# Designing an antibody against a rubrerythrin diiron-binding domain

The target is a rubrerythrin diiron-binding domain-containing protein from Desulforamulus: MPKITQCKRDEYKGGGEFIVAKLTQKEIQNNLLKQAYDGEVLRQAKYSYLMDIIKDKRLKKLFKVFAMTARGHIAELKQEMQNLDIK

The starting antibody Fv, with heavy (H:) and light (L:) chains numbered sequentially and target residues left unprefixed, is: VH: QVQLKESGPGILQPSQTLSLTCSFSGFSLSSLDFQASWIRQPSGKGLEWLAHIDLSGNKEYNPSLKSRLKISKDTSNNQVFLKITSVDTADTATYYCVQETFGYWGQGTSVTVSS VL: DIVLTQSPGSLAVSLGQRATISCRASESVEFLGFNLLHWYQQKPGQPPKLLIYRATSRESGIPDRFSGSGSRTDFTLTINPVEADDVATYYCQQDEDAPLTFGAGTKLEIK

Backbone model:
């Protein structure tokens, strides 16, 4: 990946030299947890839909289990986002 | 916030058809994760599953009651329906609609079949 | 049909003590390592409320004092410690095979 050329003004120590600013751990956590949450919401919906359209009873049951697992992940991610004050 | 609300006739006579409506709010019947069931509970007794319907309109019925049950839905009005034909006093119960995927239950509607 | 047999039918437990409720299935409710057995709480005048899904997983918002265990045909709901708010009837339910079936319930009372 190319270097991030943007830096904080307070960390700039020379004329023409840039210090690359790093994302804070809080910023990283916010972005990744939101992405994980959105991914689980989509996954739950897809498994529920696959369960609807599949006629094989065993596969329907499998996708029902997968949908319930995603529902559990959504609940866990929501709780962690609340614990970390992520909105 | 997801809410389910049942409505029905309250009291009806033997041999009539029981018609129940479940109205959803905060959740669309167009959702890919839509799953709904009807469950009943006679006063002071246990729970009995009646019927299930999903987004695609696939239906399942309790085999012991299948000949008398019809589940359907109206997606545009966000409602699920249950009909029970030829009722008798054994059909007296509280009737619940349930969104199975999320475990959301309505408050129930009381139905009494009296002679 | 898979018959779920709950025991005891009723149970009286002192506040702060452990309550143990059993559910036995007439056939295994295990599917690919998942036990499709769920526990509900029902207080008088209210609909049932999901407590535990797939034998061991606590539903969102359910306190840690509720736990589930067991596999295949033998399952247990444990409430420890019992609080006054836990006075209710508890049901197990399976969805491994149609029709969906429930246990007859266990009433929990405070001594």
């Amino acid at each position: 990946m190319p270097k991030i050329t943007q830096c904080k003004r307070d960390e700039y120590k020379g004329g023409g030299e840039f210090i690359v600013a790093k994302l804070t751990q809080k910023e990283i956590q916010n972005n990744l947890l939101k992405q994980a949450y959105d991914g689980e919401v989509l996954r739950q919906a897809k498994y529920s839909y696959l369960m609807d359209i599949i006629k094989d009873k065993r596969l329907k049951k499998l996708f029902k289990v997968f949908a319930m697992t995603a529902r559990g992940h959504i609940a866990e991610l929501k709780q962690e986002m609340q614990n970390l004050d992520i909105k | 916030q997801v809410q389910l609300k049942e409505s029905g006739p309250g009291i009806l006579q033997p041999s009539q058809t029981l018609s129940l409506t479940c109205s959803f709010s905060g959740f669309s019947l167009s959702s890919l994760d839509f799953q709904a069931s009807w469950i009943r509970q006679p006063s002071g007794k246990g729970l009995e599953w009646l019927a299930h319907i999903d987004l695609s309109g696939n239906k399942e019925y309790n085999p012991s009651l299948k000949s008398r049950l019809k589940i359907s839905k109206d997606t545009s009005n966000n409602q699920v329906f249950l009909k029970i034909t030829s009722v008798d006093t054994a059909d007296t119960a509280t009737y619940y609609c349930v969104q199975e995927t999320f475990g959301y239950w309505g408050q129930g509607t009381s139905v009494t079949v009296s002679s | 049909d898979i018959v779920l047999t709950q025991s005891p039918g009723s149970l009286a437990v002192s506040l702060g003590q452990r309550a143990t409720i059993s559910c036995r299935a007439s056939e295994s409710v295990e599917f690919l390592g998942f036990n499709l057995l769920h526990w509900y709480q029902q207080k008088p005048g209210q609909p049932p409320k999901l407590l535990i899904y797939r034998a061991t997983s606590r539903e969102s918002g359910i306190p840690d004092r509720f736990s589930g265990s067991g596999s295949r045909t033998d399952f247990t709901l444990t409430i420890n410690p019992v609080e006054a708010d836990d006075v209710a009837t508890y049901y197990c339910q399976q969805d491994e095979d149609a029709p969906l079936t429930f246990g007859a319930g266990t009433k929990l009372e405070i001594k």

All structures and binding changes here are computer predictions, not laboratory measurements.

1. What happens with L:F31->Y and L:L36->F? The mutant is far less likely to bind, by the model. Originally, L:F31 lies against R58, K61 and L62, and L:L36 against K61. With both enlarged, no reliable pose emerges, so crowding is only a guess. The starting antibody remains the working design.

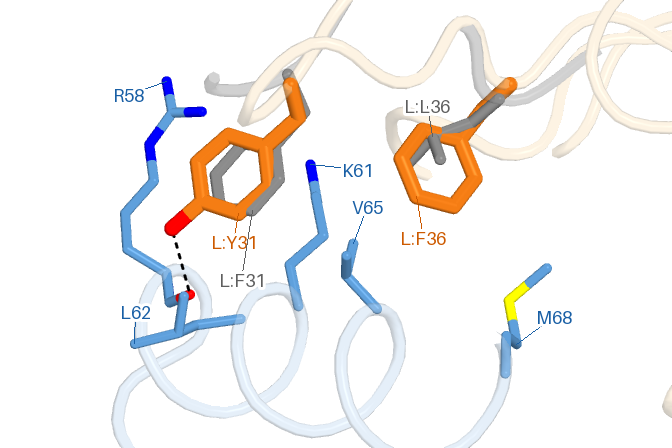
L:F31->Y and L:L36->F near R58, K61 and L62, with old side chains gray, new ones orange and target residues blue. Each close-up shows one of several predicted models, with close polar atoms joined by dashes; some don't hold up in repeat predictions, and the text doesn't count them.

2. How do H:Q35->G, H:G103->I and L:Y53->M fare? They come out behind in the prediction and are dropped. Glycine gives up the contact of H:Q35 with M51, while H:I103 only grazes R71, as before. L:M53 keeps M68 and adds R71, but elsewhere H:L32 leaves Y49 and H:N58 loses its hydrogen bond to the D52 backbone. These losses may outweigh the gains.

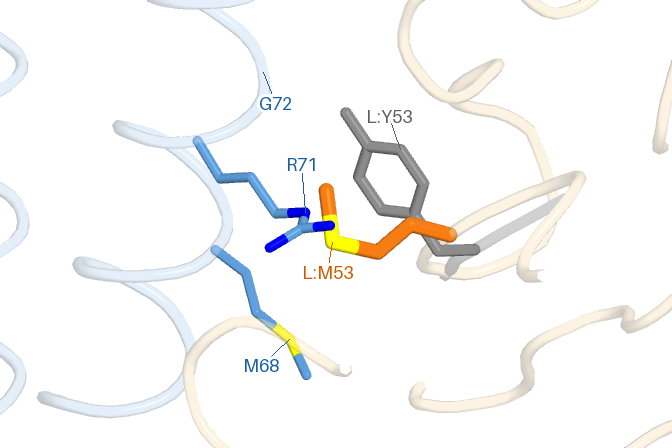
L:Y53->M beside M68, R71 and G72.

3. What about H:Q35->R, H:T101->H and L:E96->Q? The set is predicted to be harmless, but no better, and is not kept. H:R35 stays on M51 and adds a salt bridge to D52. However, H:H101 lacks threonine's backbone hydrogen bond to R71, and L:Q96 trades a salt bridge with K61 for a hydrogen bond. The changes may cancel.

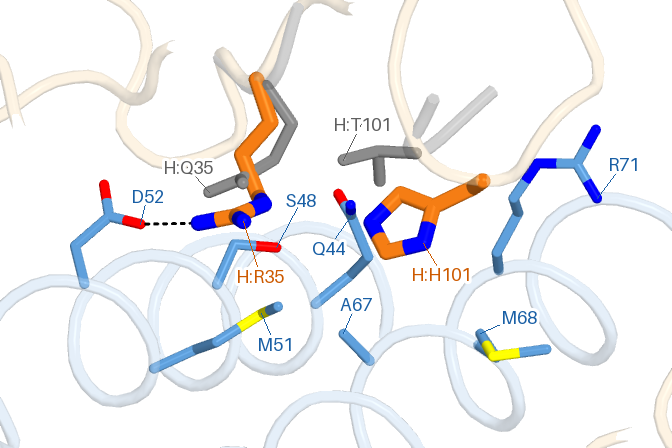
H:T101->H and H:Q35->R with M51, D52, M68 and R71.

4. Do H:D33->N, L:L32->M and L:F34->Y make a difference? Together they are expected to enhance affinity, and the mutant becomes the working design. The contacts do not explain why. H:N33 still brushes Q44 and S48, L:M32 still brushes R58 and L62, and L:Y34 rests on V65 as phenylalanine did.

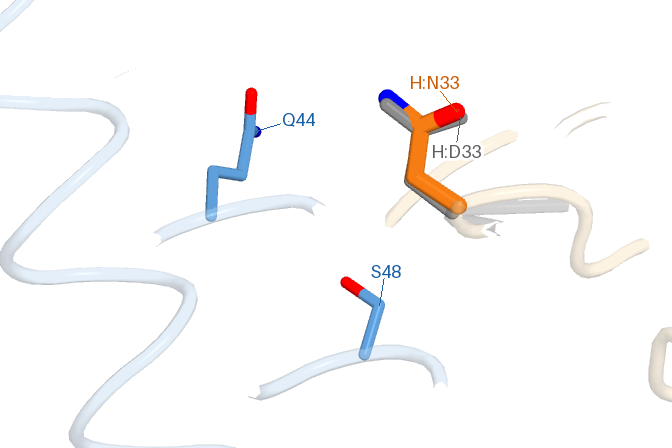
H:D33->N next to Q44 and S48.

5. What follows from L:F31->L, L:L36->E and L:E96->W? The calculation strongly disfavors them, and they are discarded. All three original residues touch K61, with L:E96 forming a salt bridge. The mutant has no dependable pose, but removing a ring, charging a nonpolar position and adding bulk around one lysine could plausibly disrupt the fit.

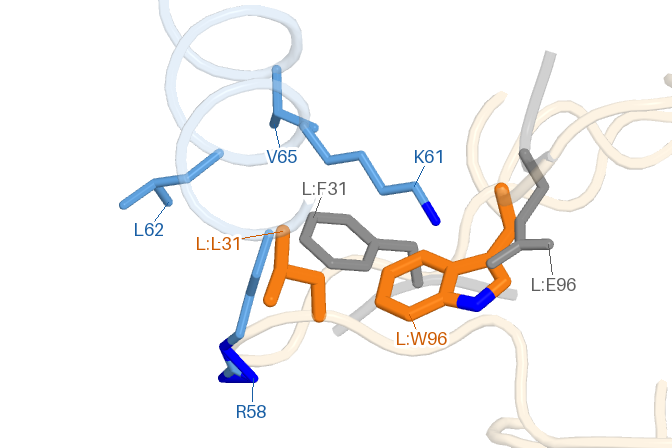
L:F31->L and L:E96->W around R58, K61 and L62.

6. How does the pair H:L55->H and L:E96->Q compare? Predicted affinity is about unchanged, so the working design stays. H:H55 retains the hydrogen bond to D52, which uses its backbone and so needs no particular side chain. L:Q96 again hydrogen-bonds to K61, suggesting that a neutral amide can stand in for the acid.

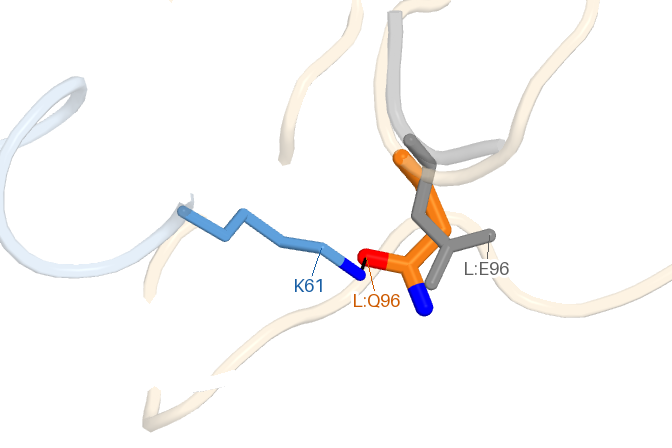
L:E96->Q beside K61.

7. What is the effect of H:L55->R, H:T101->Y and L:F31->Q? They are expected to reduce affinity and are left behind. H:Y101 extends threonine's contact with M68 to M51, K64 and A67. But H:R55 loses the backbone bond to D52, and L:Q31 lets go of L62 while bonding to the R58 backbone. A polar amide is probably a poor substitute for a ring against leucine.

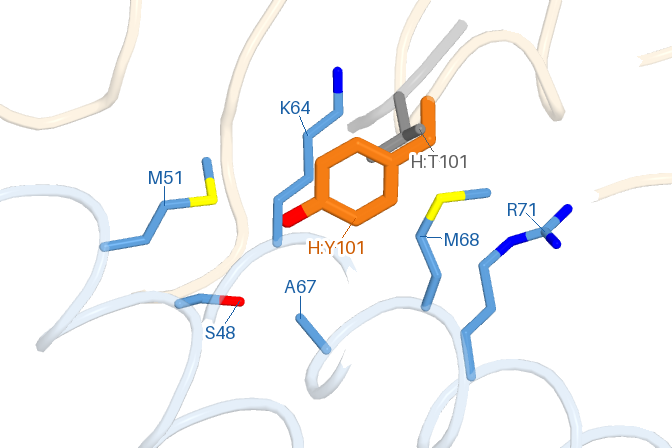
H:T101->Y among M51, K64, A67 and M68.

8. Where do H:D54->G, H:T101->H and L:E96->Q lead? This mutant comes out ahead in the prediction and becomes the working design. H:D54 sat against D52, pairing two negative charges, and glycine removes that repulsion. H:H101 keeps the M68 contact, and L:Q96 hydrogen-bonds to K61. Those two mutations also appeared in neutral mutant 3, so charge relief is the likeliest explanation, though it is not tested alone.

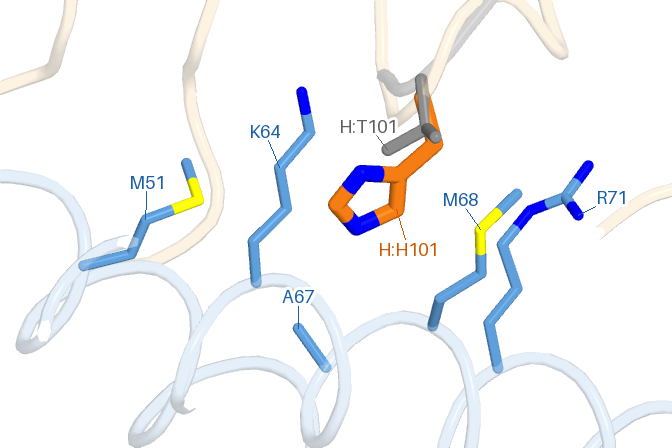
H:T101->H near K64, A67, M68 and R71.

9. What do L:L36->I, L:Y53->R and L:S60->Y do? They are predicted to be very harmful and are not adopted. L:I36 shifts from K61 to M68, and L:Y60 reaches A75, K78 and Q79. L:R53 keeps M68 but brings a positive charge close to R71, while L:R54 loses its hydrogen bonds to V65 and T69. Repulsion and lost bonds probably outweigh the added packing.

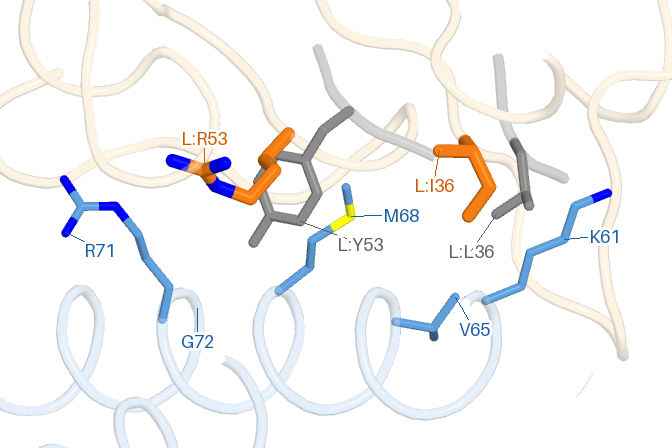
L:Y53->R and L:L36->I with K61, M68 and R71.

10. And H:L32->A, H:S56->D and L:F31->Y? The mutant falls far behind in the prediction and is set aside. H:A32 keeps A45 but loses Y49. H:D56 replaces serine's side-chain hydrogen bond to D52 with a nearby like charge, a plausible cost. L:Y31 retains phenylalanine's contacts and adds a bond to the R58 backbone, so its own effect is unclear.

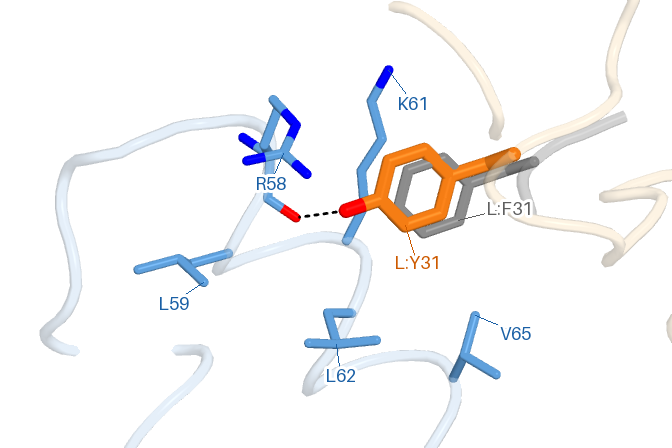
L:F31->Y against R58, K61 and L62.

11. How does the model treat H:G54->V, H:S56->R and L:Y34->L? It finds binding much less likely, and the working design stands. Beforehand, H:S56 hydrogen-bonds to D52, H:G54 lies close by, and L:Y34 covers V65. Arginine might seem to suit D52, yet no convincing pose forms. The larger heavy-chain residues may not fit, or the lost ring may matter.

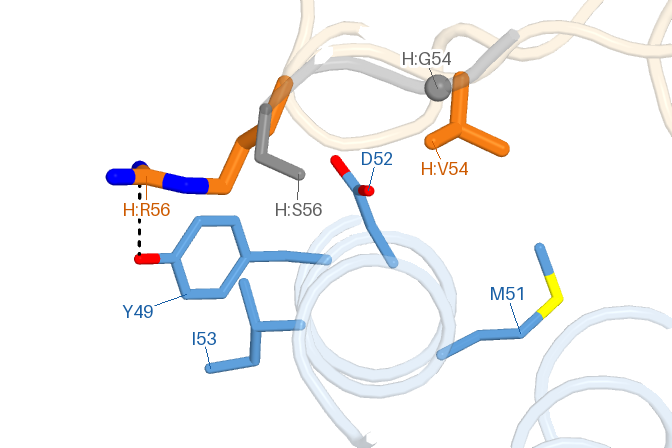
H:S56->R and H:G54->V near Y49, D52 and I53.

12. What comes of H:N58->H and L:E59->A? The calculation disfavors the pair, which is dropped. Histidine loses asparagine's hydrogen bond to the D52 backbone and only skims D52 and K60. Alanine cannot make glutamate's salt bridge to R71. Either loss could account for the result.

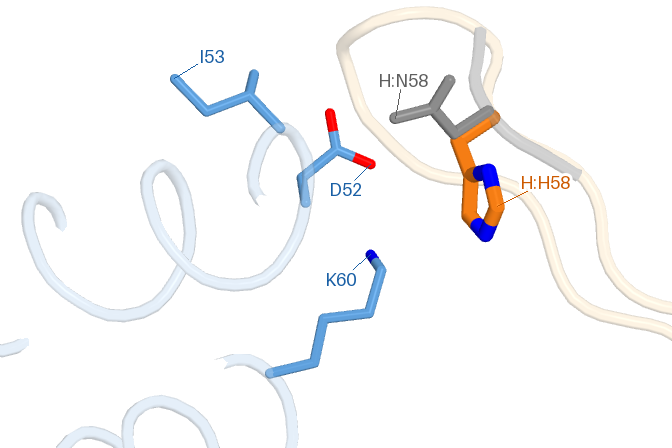
H:N58->H beside D52, I53 and K60.

13. What changes with H:L32->P and H:L55->V? The mutant is more likely to bind, by the model, and becomes the working design. H:P32 keeps A45 but leaves Y49, while H:V55 stays on Y49 and also packs against D52. Neighboring H:N33 gains contact with Q44 and a hydrogen bond to S48, perhaps because proline's rigid ring holds the loop in a useful shape.

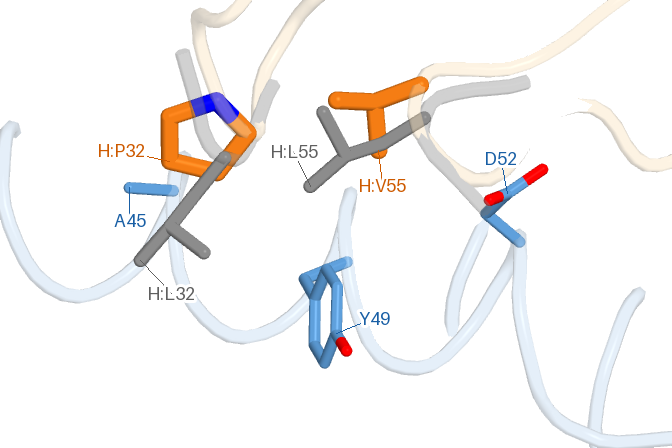
H:L32->P and H:L55->V with A45, Y49 and D52.

14. How do H:P32->V and H:N58->S turn out? Affinity is expected to fall, so neither is kept. H:V32 still touches A45, but H:N33 loses its contacts with Q44 and S48, consistent with proline shaping the loop. H:S58 bonds to the D52 side chain instead of its backbone, and H:V55 slips off Y49. New backbone bonds to D52 apparently do not compensate.

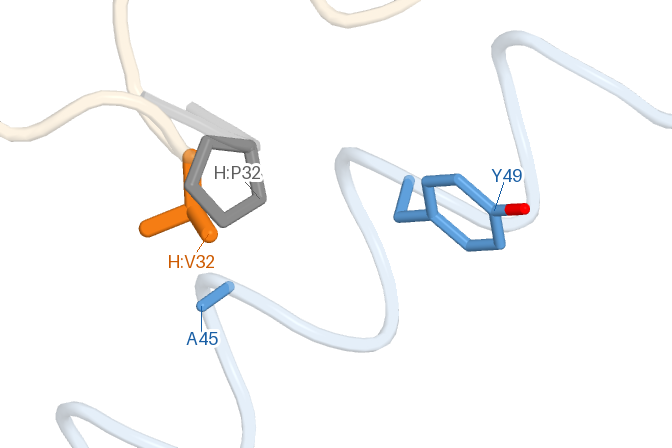
H:P32->V near A45 and Y49.

15. What results from L:L36->T, L:R54->K and L:S60->Y? They are predicted to be harmful and are not retained. L:T36 only grazes V65, while L:Y60 gains hydrogen bonds to Q79 and Q82. L:K54 keeps the bond to T69 but loses arginine's packing and hydrogen bond at V65, perhaps because lysine lacks the broad guanidinium group. L:Y53 also leaves M68.

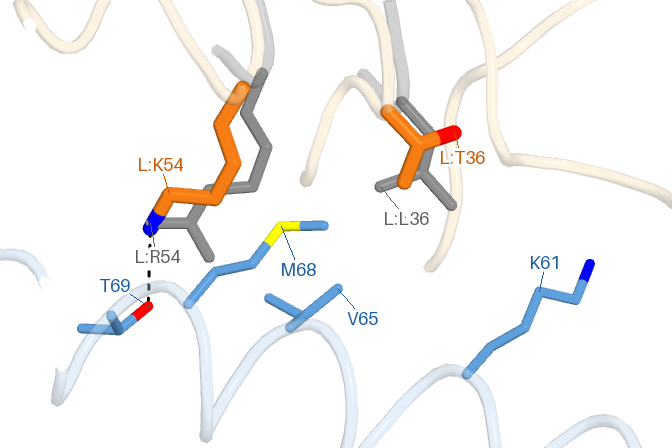
L:R54->K and L:L36->T with V65, M68 and T69.

The best design is mutant 13, which also carries the mutations of mutants 4 and 8 and comes out far ahead of the start in the prediction: VH: QVQLKESGPGILQPSQTLSLTCSFSGFSLSSPNFQASWIRQPSGKGLEWLAHIGVSGNKEYNPSLKSRLKISKDTSNNQVFLKITSVDTADTATYYCVQEHFGYWGQGTSVTVSS VL: DIVLTQSPGSLAVSLGQRATISCRASESVEFMGYNLLHWYQQKPGQPPKLLIYRATSRESGIPDRFSGSGSRTDFTLTINPVEADDVATYYCQQDQDAPLTFGAGTKLEIK

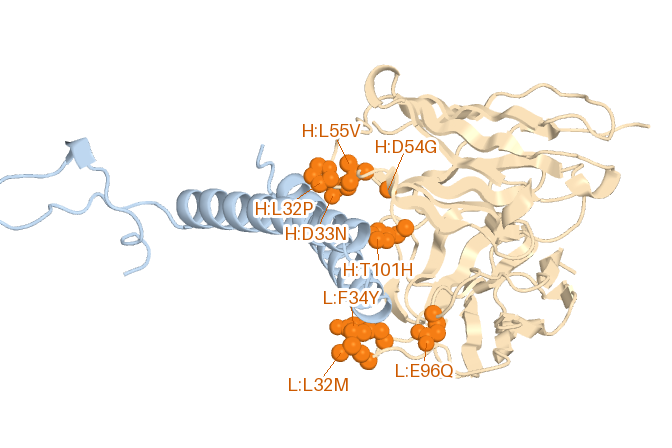
The final complex, with the target pale blue, the binder pale orange and side chains that differ from the start as orange spheres.

What does this target want from a binder? Since mutations always come in groups, preferences at single positions are inferences. Around D52, the predictions favor compact, uncharged residues: H:G54 to avoid repulsion, H:V55 to pack against Y49 and D52, and H:S56 and H:N58 to make hydrogen bonds. Nearby, they favor rigid H:P32 on A45 and the amide of H:N33 at Q44 and S48.

Along the next helix, they favor rings and nonpolar side chains, with L:F31 and L:M32 on L62, L:Y34 on V65, and L:Y53 and H:H101 on M68. Polar partners complete the modelled interface: L:R54 for the V65 backbone and T69, the acids L:E59 and H:E100 for R71, L:D95 for K64, and L:Q96 for K61.

The predictions argue against placing an acid beside D52 or a positive charge beside R71, and against trading established hydrogen bonds for extra contact at the edge, as in the L:Y60 mutants. Every mutant that replaces L:F31, L:L36, H:S56 or H:N58 is disfavored by the calculation, so these are positions to change with caution.